# Mutating a nanobody against a Saccharibacteria S26 peptidase

The target was a peptidase S26 domain-containing protein from unclassified Candidatus Saccharibacteria: MKIYRVTGESMEPTYSPGAILLGSGWVSSRPGRVAVLDSRACTRRTQSATGRNHIKRIRRIDQHGVWVEGDNAESSIDSRHVGYIGLEHIEAVIVKKIA

The starting binder was a 126-residue nanobody: DVQLVESGGGLVQAGGSLRVSCAASGRTSSINTVGWFRQAPGKEREFVAAIDWSVGTAYYADSVKGRFTISRDSAKNTVYLQMNSLKPEDTAVYYCAAEVGGEVMLLSNENDYDYWGQGTQVTVSS

All structures and binding effects described here were predicted by computer, not measured at the bench. Residues are numbered sequentially along each chain, without an antibody numbering scheme.

The site centered on a target strand running from Lys2 to Val6, with a second stretch from Arg52 to Lys56. The nanobody's CDR3 loop lay alongside, its Glu103, Met105 and Leu107 pairing backbone to backbone with the strand and the loop after it. Binder Glu103 also formed a salt bridge with target Lys56, as did binder Asp52 with target Arg5 and binder Asp114 with target Arg52.

Each variant was built on, and compared with, the reference: the best design so far.

## T33Y+D52W+Y59V

T33Y+D52W+Y59V was predicted to impair binding and was dropped. Binder Thr33 and Asp52 had made polar contacts with target Arg5, while binder Tyr59 rested against target Ile3. The variant could not be placed reliably, but two large aromatic rings may have crowded the arginine.

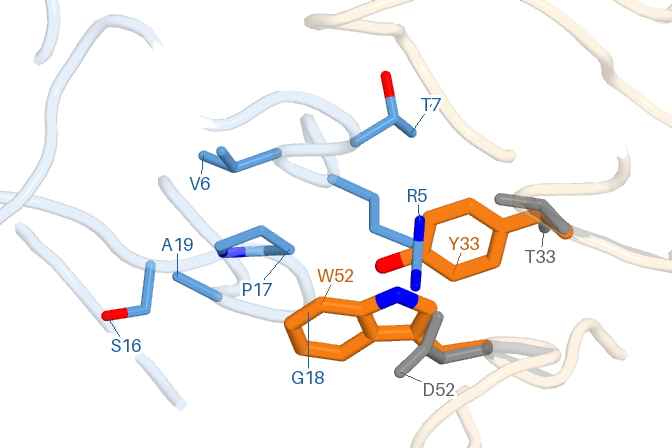
D52W and T33Y overlaid on the reference pose near target Arg5, with old side chains gray, new ones orange and target residues blue. Here and below, any dashes link polar atoms that lie close in one sampled model; the text counts only contacts that most of the models share.

## V100W+E103L+D112S

V100W+E103L+D112S was a predicted loss, so the reference stood. Binder Glu103 had hydrogen-bonded to target Ser10 and His54, besides pairing with Lys56. A leucine side chain can do neither, a plausible explanation, although the pose was uncertain and two other mutations came with it.

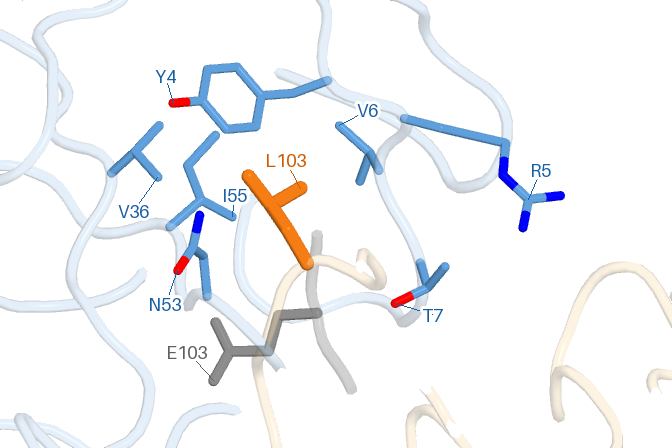
E103L with target Val6, Thr7, Asn53 and Ile55.

## T33V+Y59F

T33V+Y59F was predicted to improve binding and became the reference. In CDR1, Val33 traded threonine's hydrogen bond to target Arg5 for packing against the same residue. In CDR2, Phe59 leaned on target Ile20, whereas tyrosine had met Ile3. Both mutations removed a hydroxyl, which may suit isoleucine and the hydrocarbon stem of arginine, but neither was tested alone.

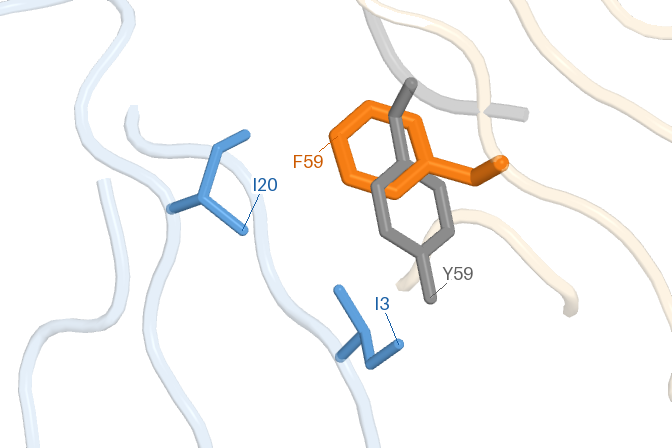
Y59F beside target Ile3 and Ile20.

## N32W+D114W

N32W+D114W was predicted to be strongly deleterious and was discarded. Binder Asn32 had sat against target Thr7, and binder Asp114 had paired with target Arg52. No dependable pose emerged; the lost charge and the added bulk were both possible causes.

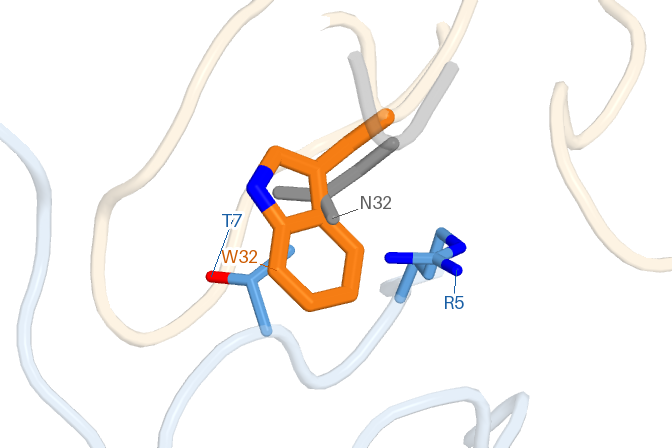
N32W near target Arg5 and Thr7.

## G101L+G102Y+L106F

G101L+G102Y+L106F brought a large predicted loss and was not kept. Both binder glycines had made backbone hydrogen bonds to target Thr7, while binder Leu106 lay against target Lys2 and Tyr4. The new arrangement was unresolved. Glycine permits turns that other residues resist, so bulky replacements may have distorted the loop.

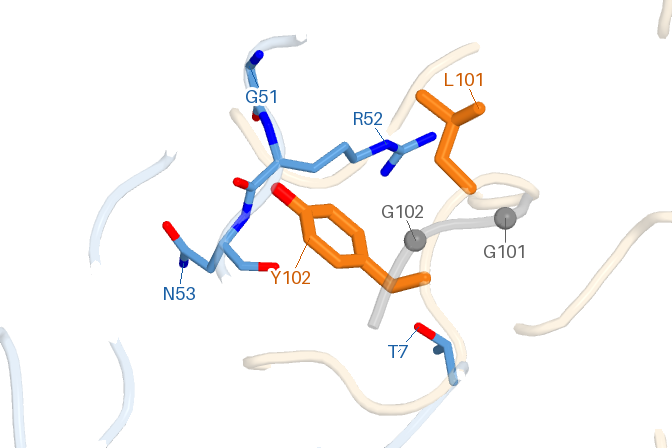
G102Y and G101L overlaid on the reference pose near target Thr7, Arg52 and Asn53.

## V33Y+S54T+D114E

V33Y+S54T+D114E was predicted to weaken binding sharply, leaving the reference unchanged. Binder Val33 had nestled against target Arg5, which binder Ser54 only grazed. Tyrosine may have been too large there, or the longer Glu114 may have fitted target Arg52 poorly. The model was too uncertain to tell.

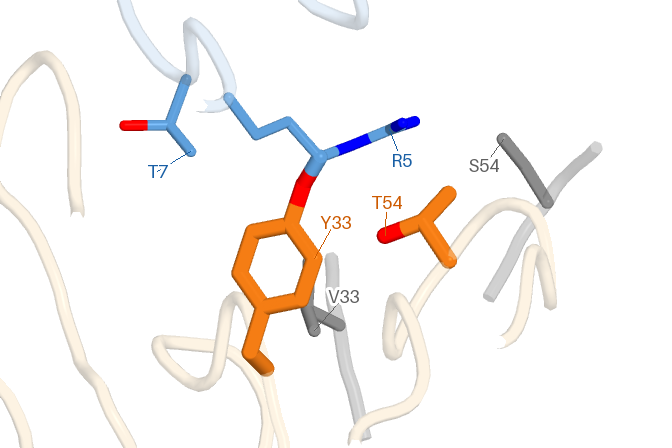
V33Y and S54T with target Arg5 and Thr7.

## D52N+E99K+D112L

D52N+E99K+D112L was predicted to be highly deleterious and was set aside. Binder Asp52 and Glu99 had formed salt bridges with target Arg5 and Arg52, respectively. The new contacts could not be trusted, but removing three acids and adding a lysine probably suited this positively charged site badly.

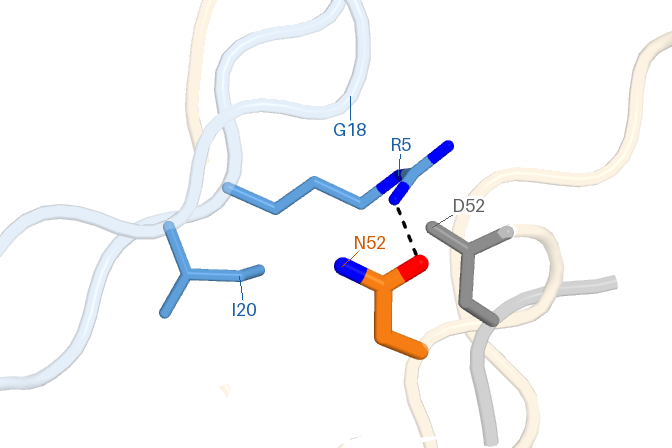
D52N near target Arg5, Gly18 and Ile20.

## F59I+E99D+V100T

F59I+E99D+V100T gave a large predicted gain and became the reference. Binder Ile59 met target Ile3 instead of Ile20, which was now covered by binder Thr57. The shorter Asp99 kept the salt bridge to target Arg52, and binder Thr100, like valine before it, only brushed that arginine. Covering both target isoleucines may have helped, though no single mutation could be credited.

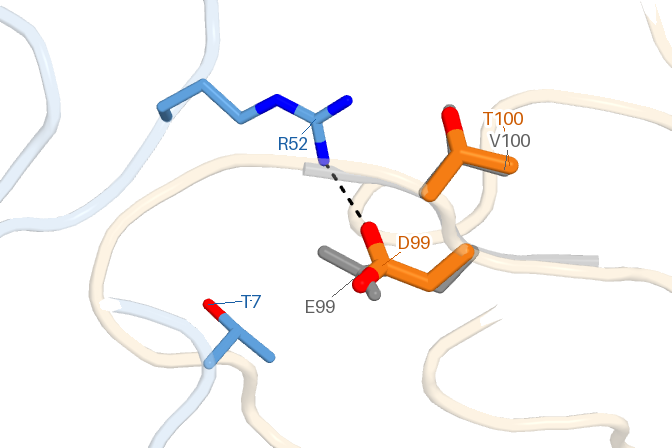
E99D and V100T with target Thr7 and Arg52.

## E103L+L107T+D112N

E103L+L107T+D112N was predicted to impair binding severely and was dropped. It removed the binder's Glu103 carboxylate from target Ser10, His54 and Lys56. It also put a small polar residue in place of binder Leu107, which had lain against target Arg5. Either could have mattered, and no reliable pose was available to separate them.

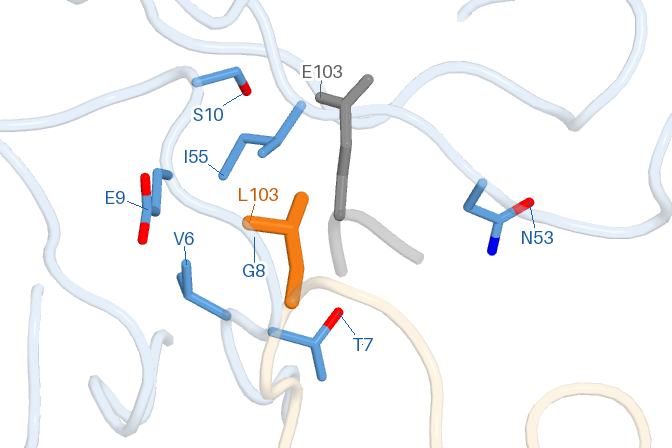
E103L overlaid on the reference pose near target Thr7, Gly8, Ser10 and Ile55.

## L106M

L106M was predicted to be neutral, so leucine stayed. Methionine touched target Lys2 and Tyr4 just as leucine had. Nearby, binder Met105 shifted its packing from target Thr7 to Arg5, and binder Leu107 added packing with target Ile3. One medium-sized hydrophobic side chain apparently served as well as another.

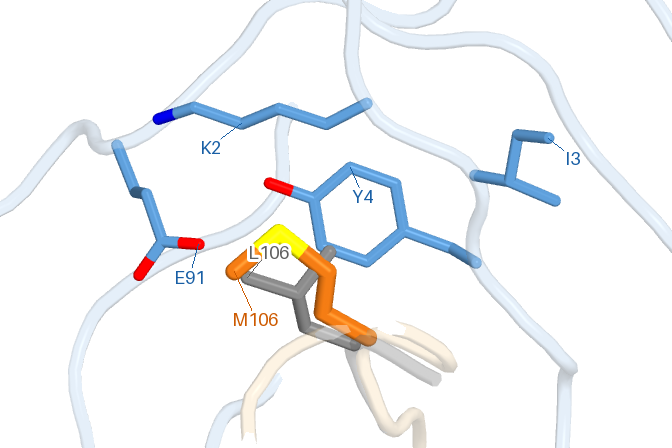
L106M with target Lys2, Ile3, Tyr4 and Glu91.

## V33I+D99P+G102Q

V33I+D99P+G102Q produced a steep predicted loss and was discarded. Binder Asp99 had paired with target Arg52, and the backbone of binder Gly102 had bonded to target Thr7 and Gly8. The variant's placement was unclear, but adding a proline while removing a glycine could have reshaped CDR3.

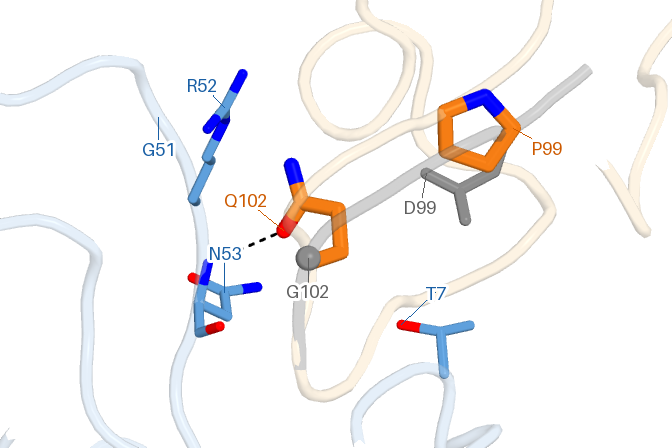
G102Q and D99P near target Thr7, Arg52 and Asn53.

## M105Q

M105Q was predicted to weaken binding, and methionine was retained. Glutamine kept the backbone pairing with target Arg5 but no longer rested on Thr7. Binder Gly101, Gly102 and Glu103 also lost hydrogen bonds to that threonine, suggesting that the nonpolar methionine helped seat the neighboring loop.

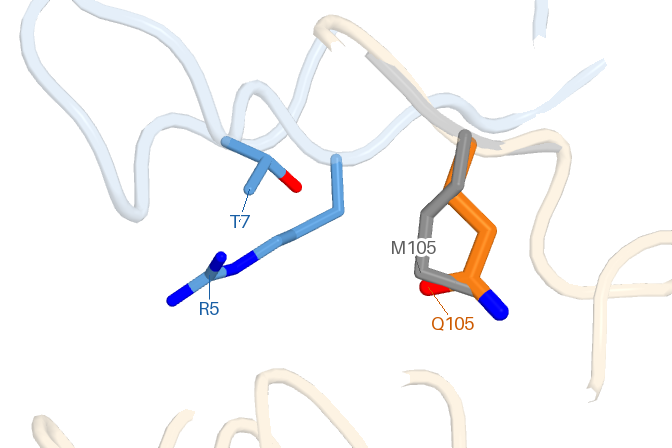
M105Q beside target Arg5 and Thr7.

## L106E

L106E was predicted to strengthen binding and became the reference. Glutamate still lay against target Lys2 and Tyr4, and binder Met105 and Leu107 shifted just as they had with the neutral L106M. Contacts alone therefore did not explain the gain. A negative charge near target Lys2 may have helped, although no salt bridge was modelled.

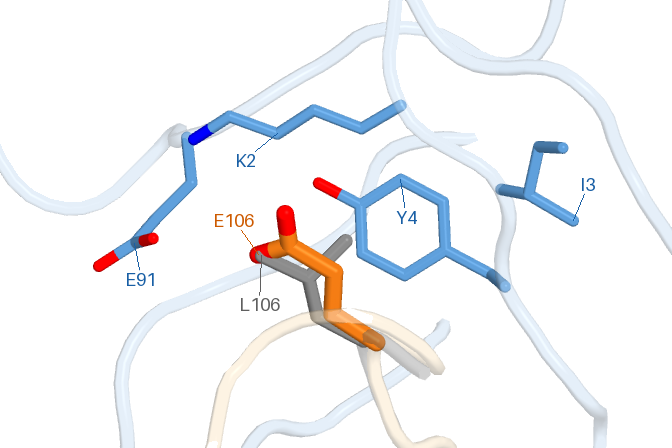
L106E with target Lys2, Ile3, Tyr4 and Glu91.

## G101D+E103P

G101D+E103P was predicted to be strongly deleterious and was not kept. Binder Pro103 retained backbone pairing with target Thr7 and Gly8 and still touched His54, but lost the polar links to Ser10, His54, Ile55 and Lys56. Binder Asp101 gave up glycine's bond to target Thr7, and binder Asn32 let go of target Arg5. Backbone pairing alone seemed insufficient, though both mutations may have contributed.

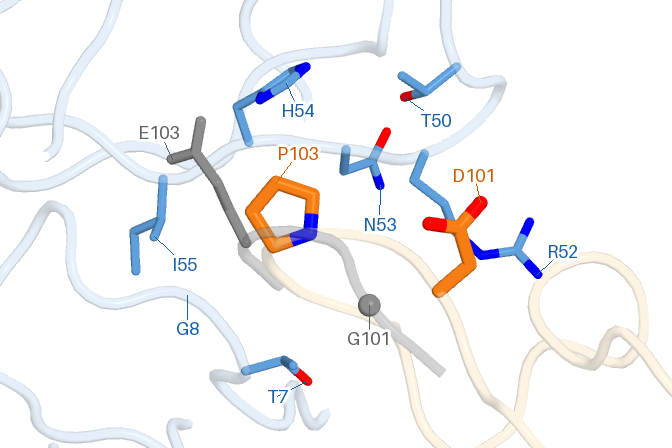
E103P and G101D with target Thr7, Gly8, Arg52 and His54.

## G102R+E103K+D112E

G102R+E103K+D112E was a large predicted loss, so the reference stood. A lysine replaced the binder acid that had paired with target Lys56, and an arginine replaced the glycine bonded to target Thr7 and Gly8. Charge repulsion was a likely cause, although the pose was too doubtful to show it.

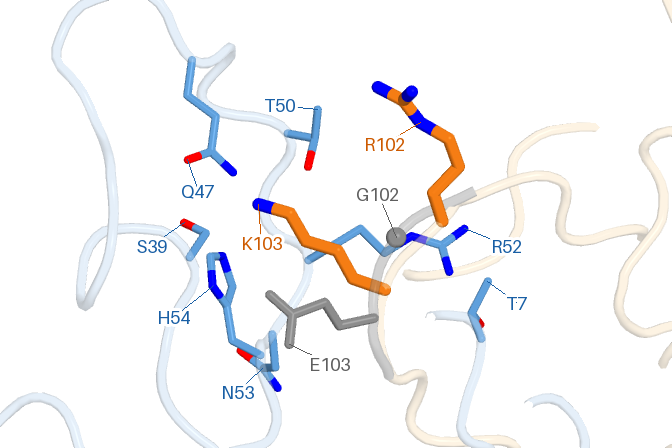
E103K and G102R near target Thr7, Arg52, Asn53 and His54.

## T100E

T100E was predicted to leave binding about the same and was not adopted. Threonine had only skimmed target Arg52, and glutamate found no lasting partner. Binder Asp99 lost its salt bridge to that arginine, while binder Gly101 switched its hydrogen bond there from target Thr7. These and other small rearrangements may have offset one another.

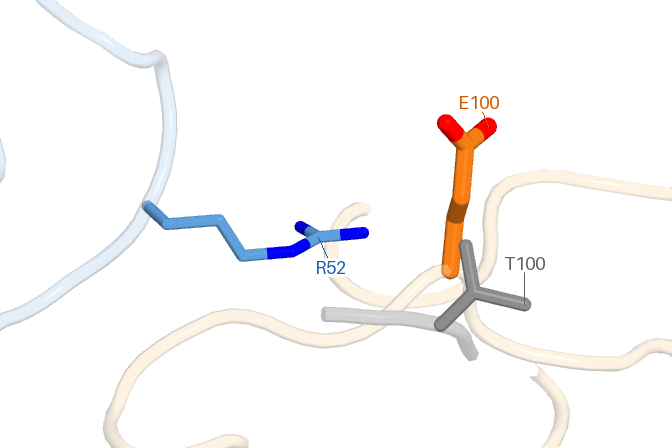
T100E beside target Arg52.

## D99L+L107I

D99L+L107I was predicted to impair binding greatly and was dropped. Binder Leu99 lost aspartate's salt bridge to target Arg52 and made no steady contact. Binder Ile107 kept its backbone pairing with target Ile3, but neither it nor binder Ile59 packed there any longer, and binder Thr57 left target Ile20. Since T100E had lost the same salt bridge without penalty, the reduced hydrophobic contact may have mattered too.

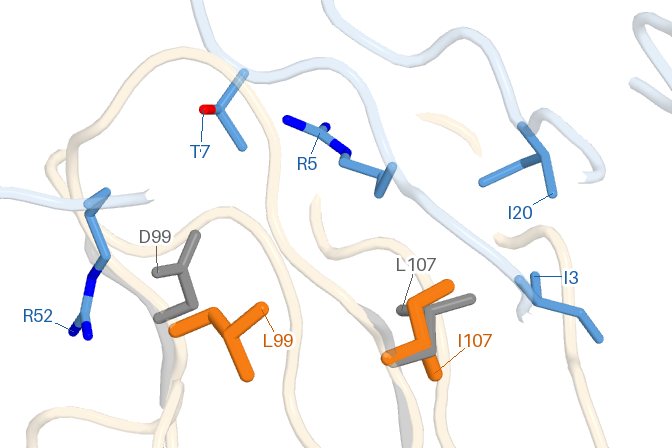
L107I and D99L with target Ile3, Arg5, Ile20 and Arg52.

## The final design: T33V+Y59I+E99D+V100T+L106E

The best design was the reference established by L106E, predicted to bind far better than the starting nanobody.

Its sequence was: DVQLVESGGGLVQAGGSLRVSCAASGRTSSINVVGWFRQAPGKEREFVAAIDWSVGTAIYADSVKGRFTISRDSAKNTVYLQMNSLKPEDTAVYYCAADTGGEVMELSNENDYDYWGQGTQVTVSS

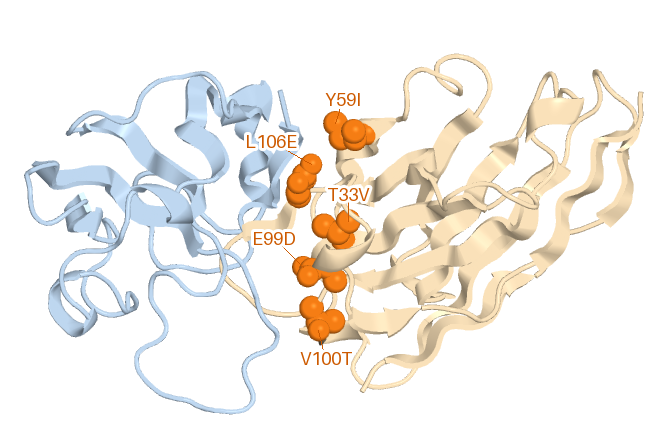
The final complex, with the target pale blue, the binder pale orange and side chains that differ from the start as orange spheres.

## What this target wants from a binder

The predictions favored a CDR3 whose residues 101 to 107 followed the target backbone from Ile3 to Gly8. Binder Glu103 supplied an acid for target Ser10, His54 and Lys56, while binder Val104, never mutated, sat among target Tyr4, His54 and Ile55. Single mutations favored methionine over glutamine at binder position 105, and glutamate over leucine or methionine at 106.

Around that core, the favored design kept acids at binder positions 52, 99 and 114, facing target Arg5 and Arg52. It used compact hydrophobic residues at 33 and 59, against target Arg5 and Ile3. Binder position 100 tolerated either threonine or glutamate.

The predictions disfavored variants that replaced binder Glu103, Gly101 or Gly102, added positive charge, or put large aromatics beside target Arg5. Those mutations always came in combinations, so they mark patterns to avoid rather than isolated effects.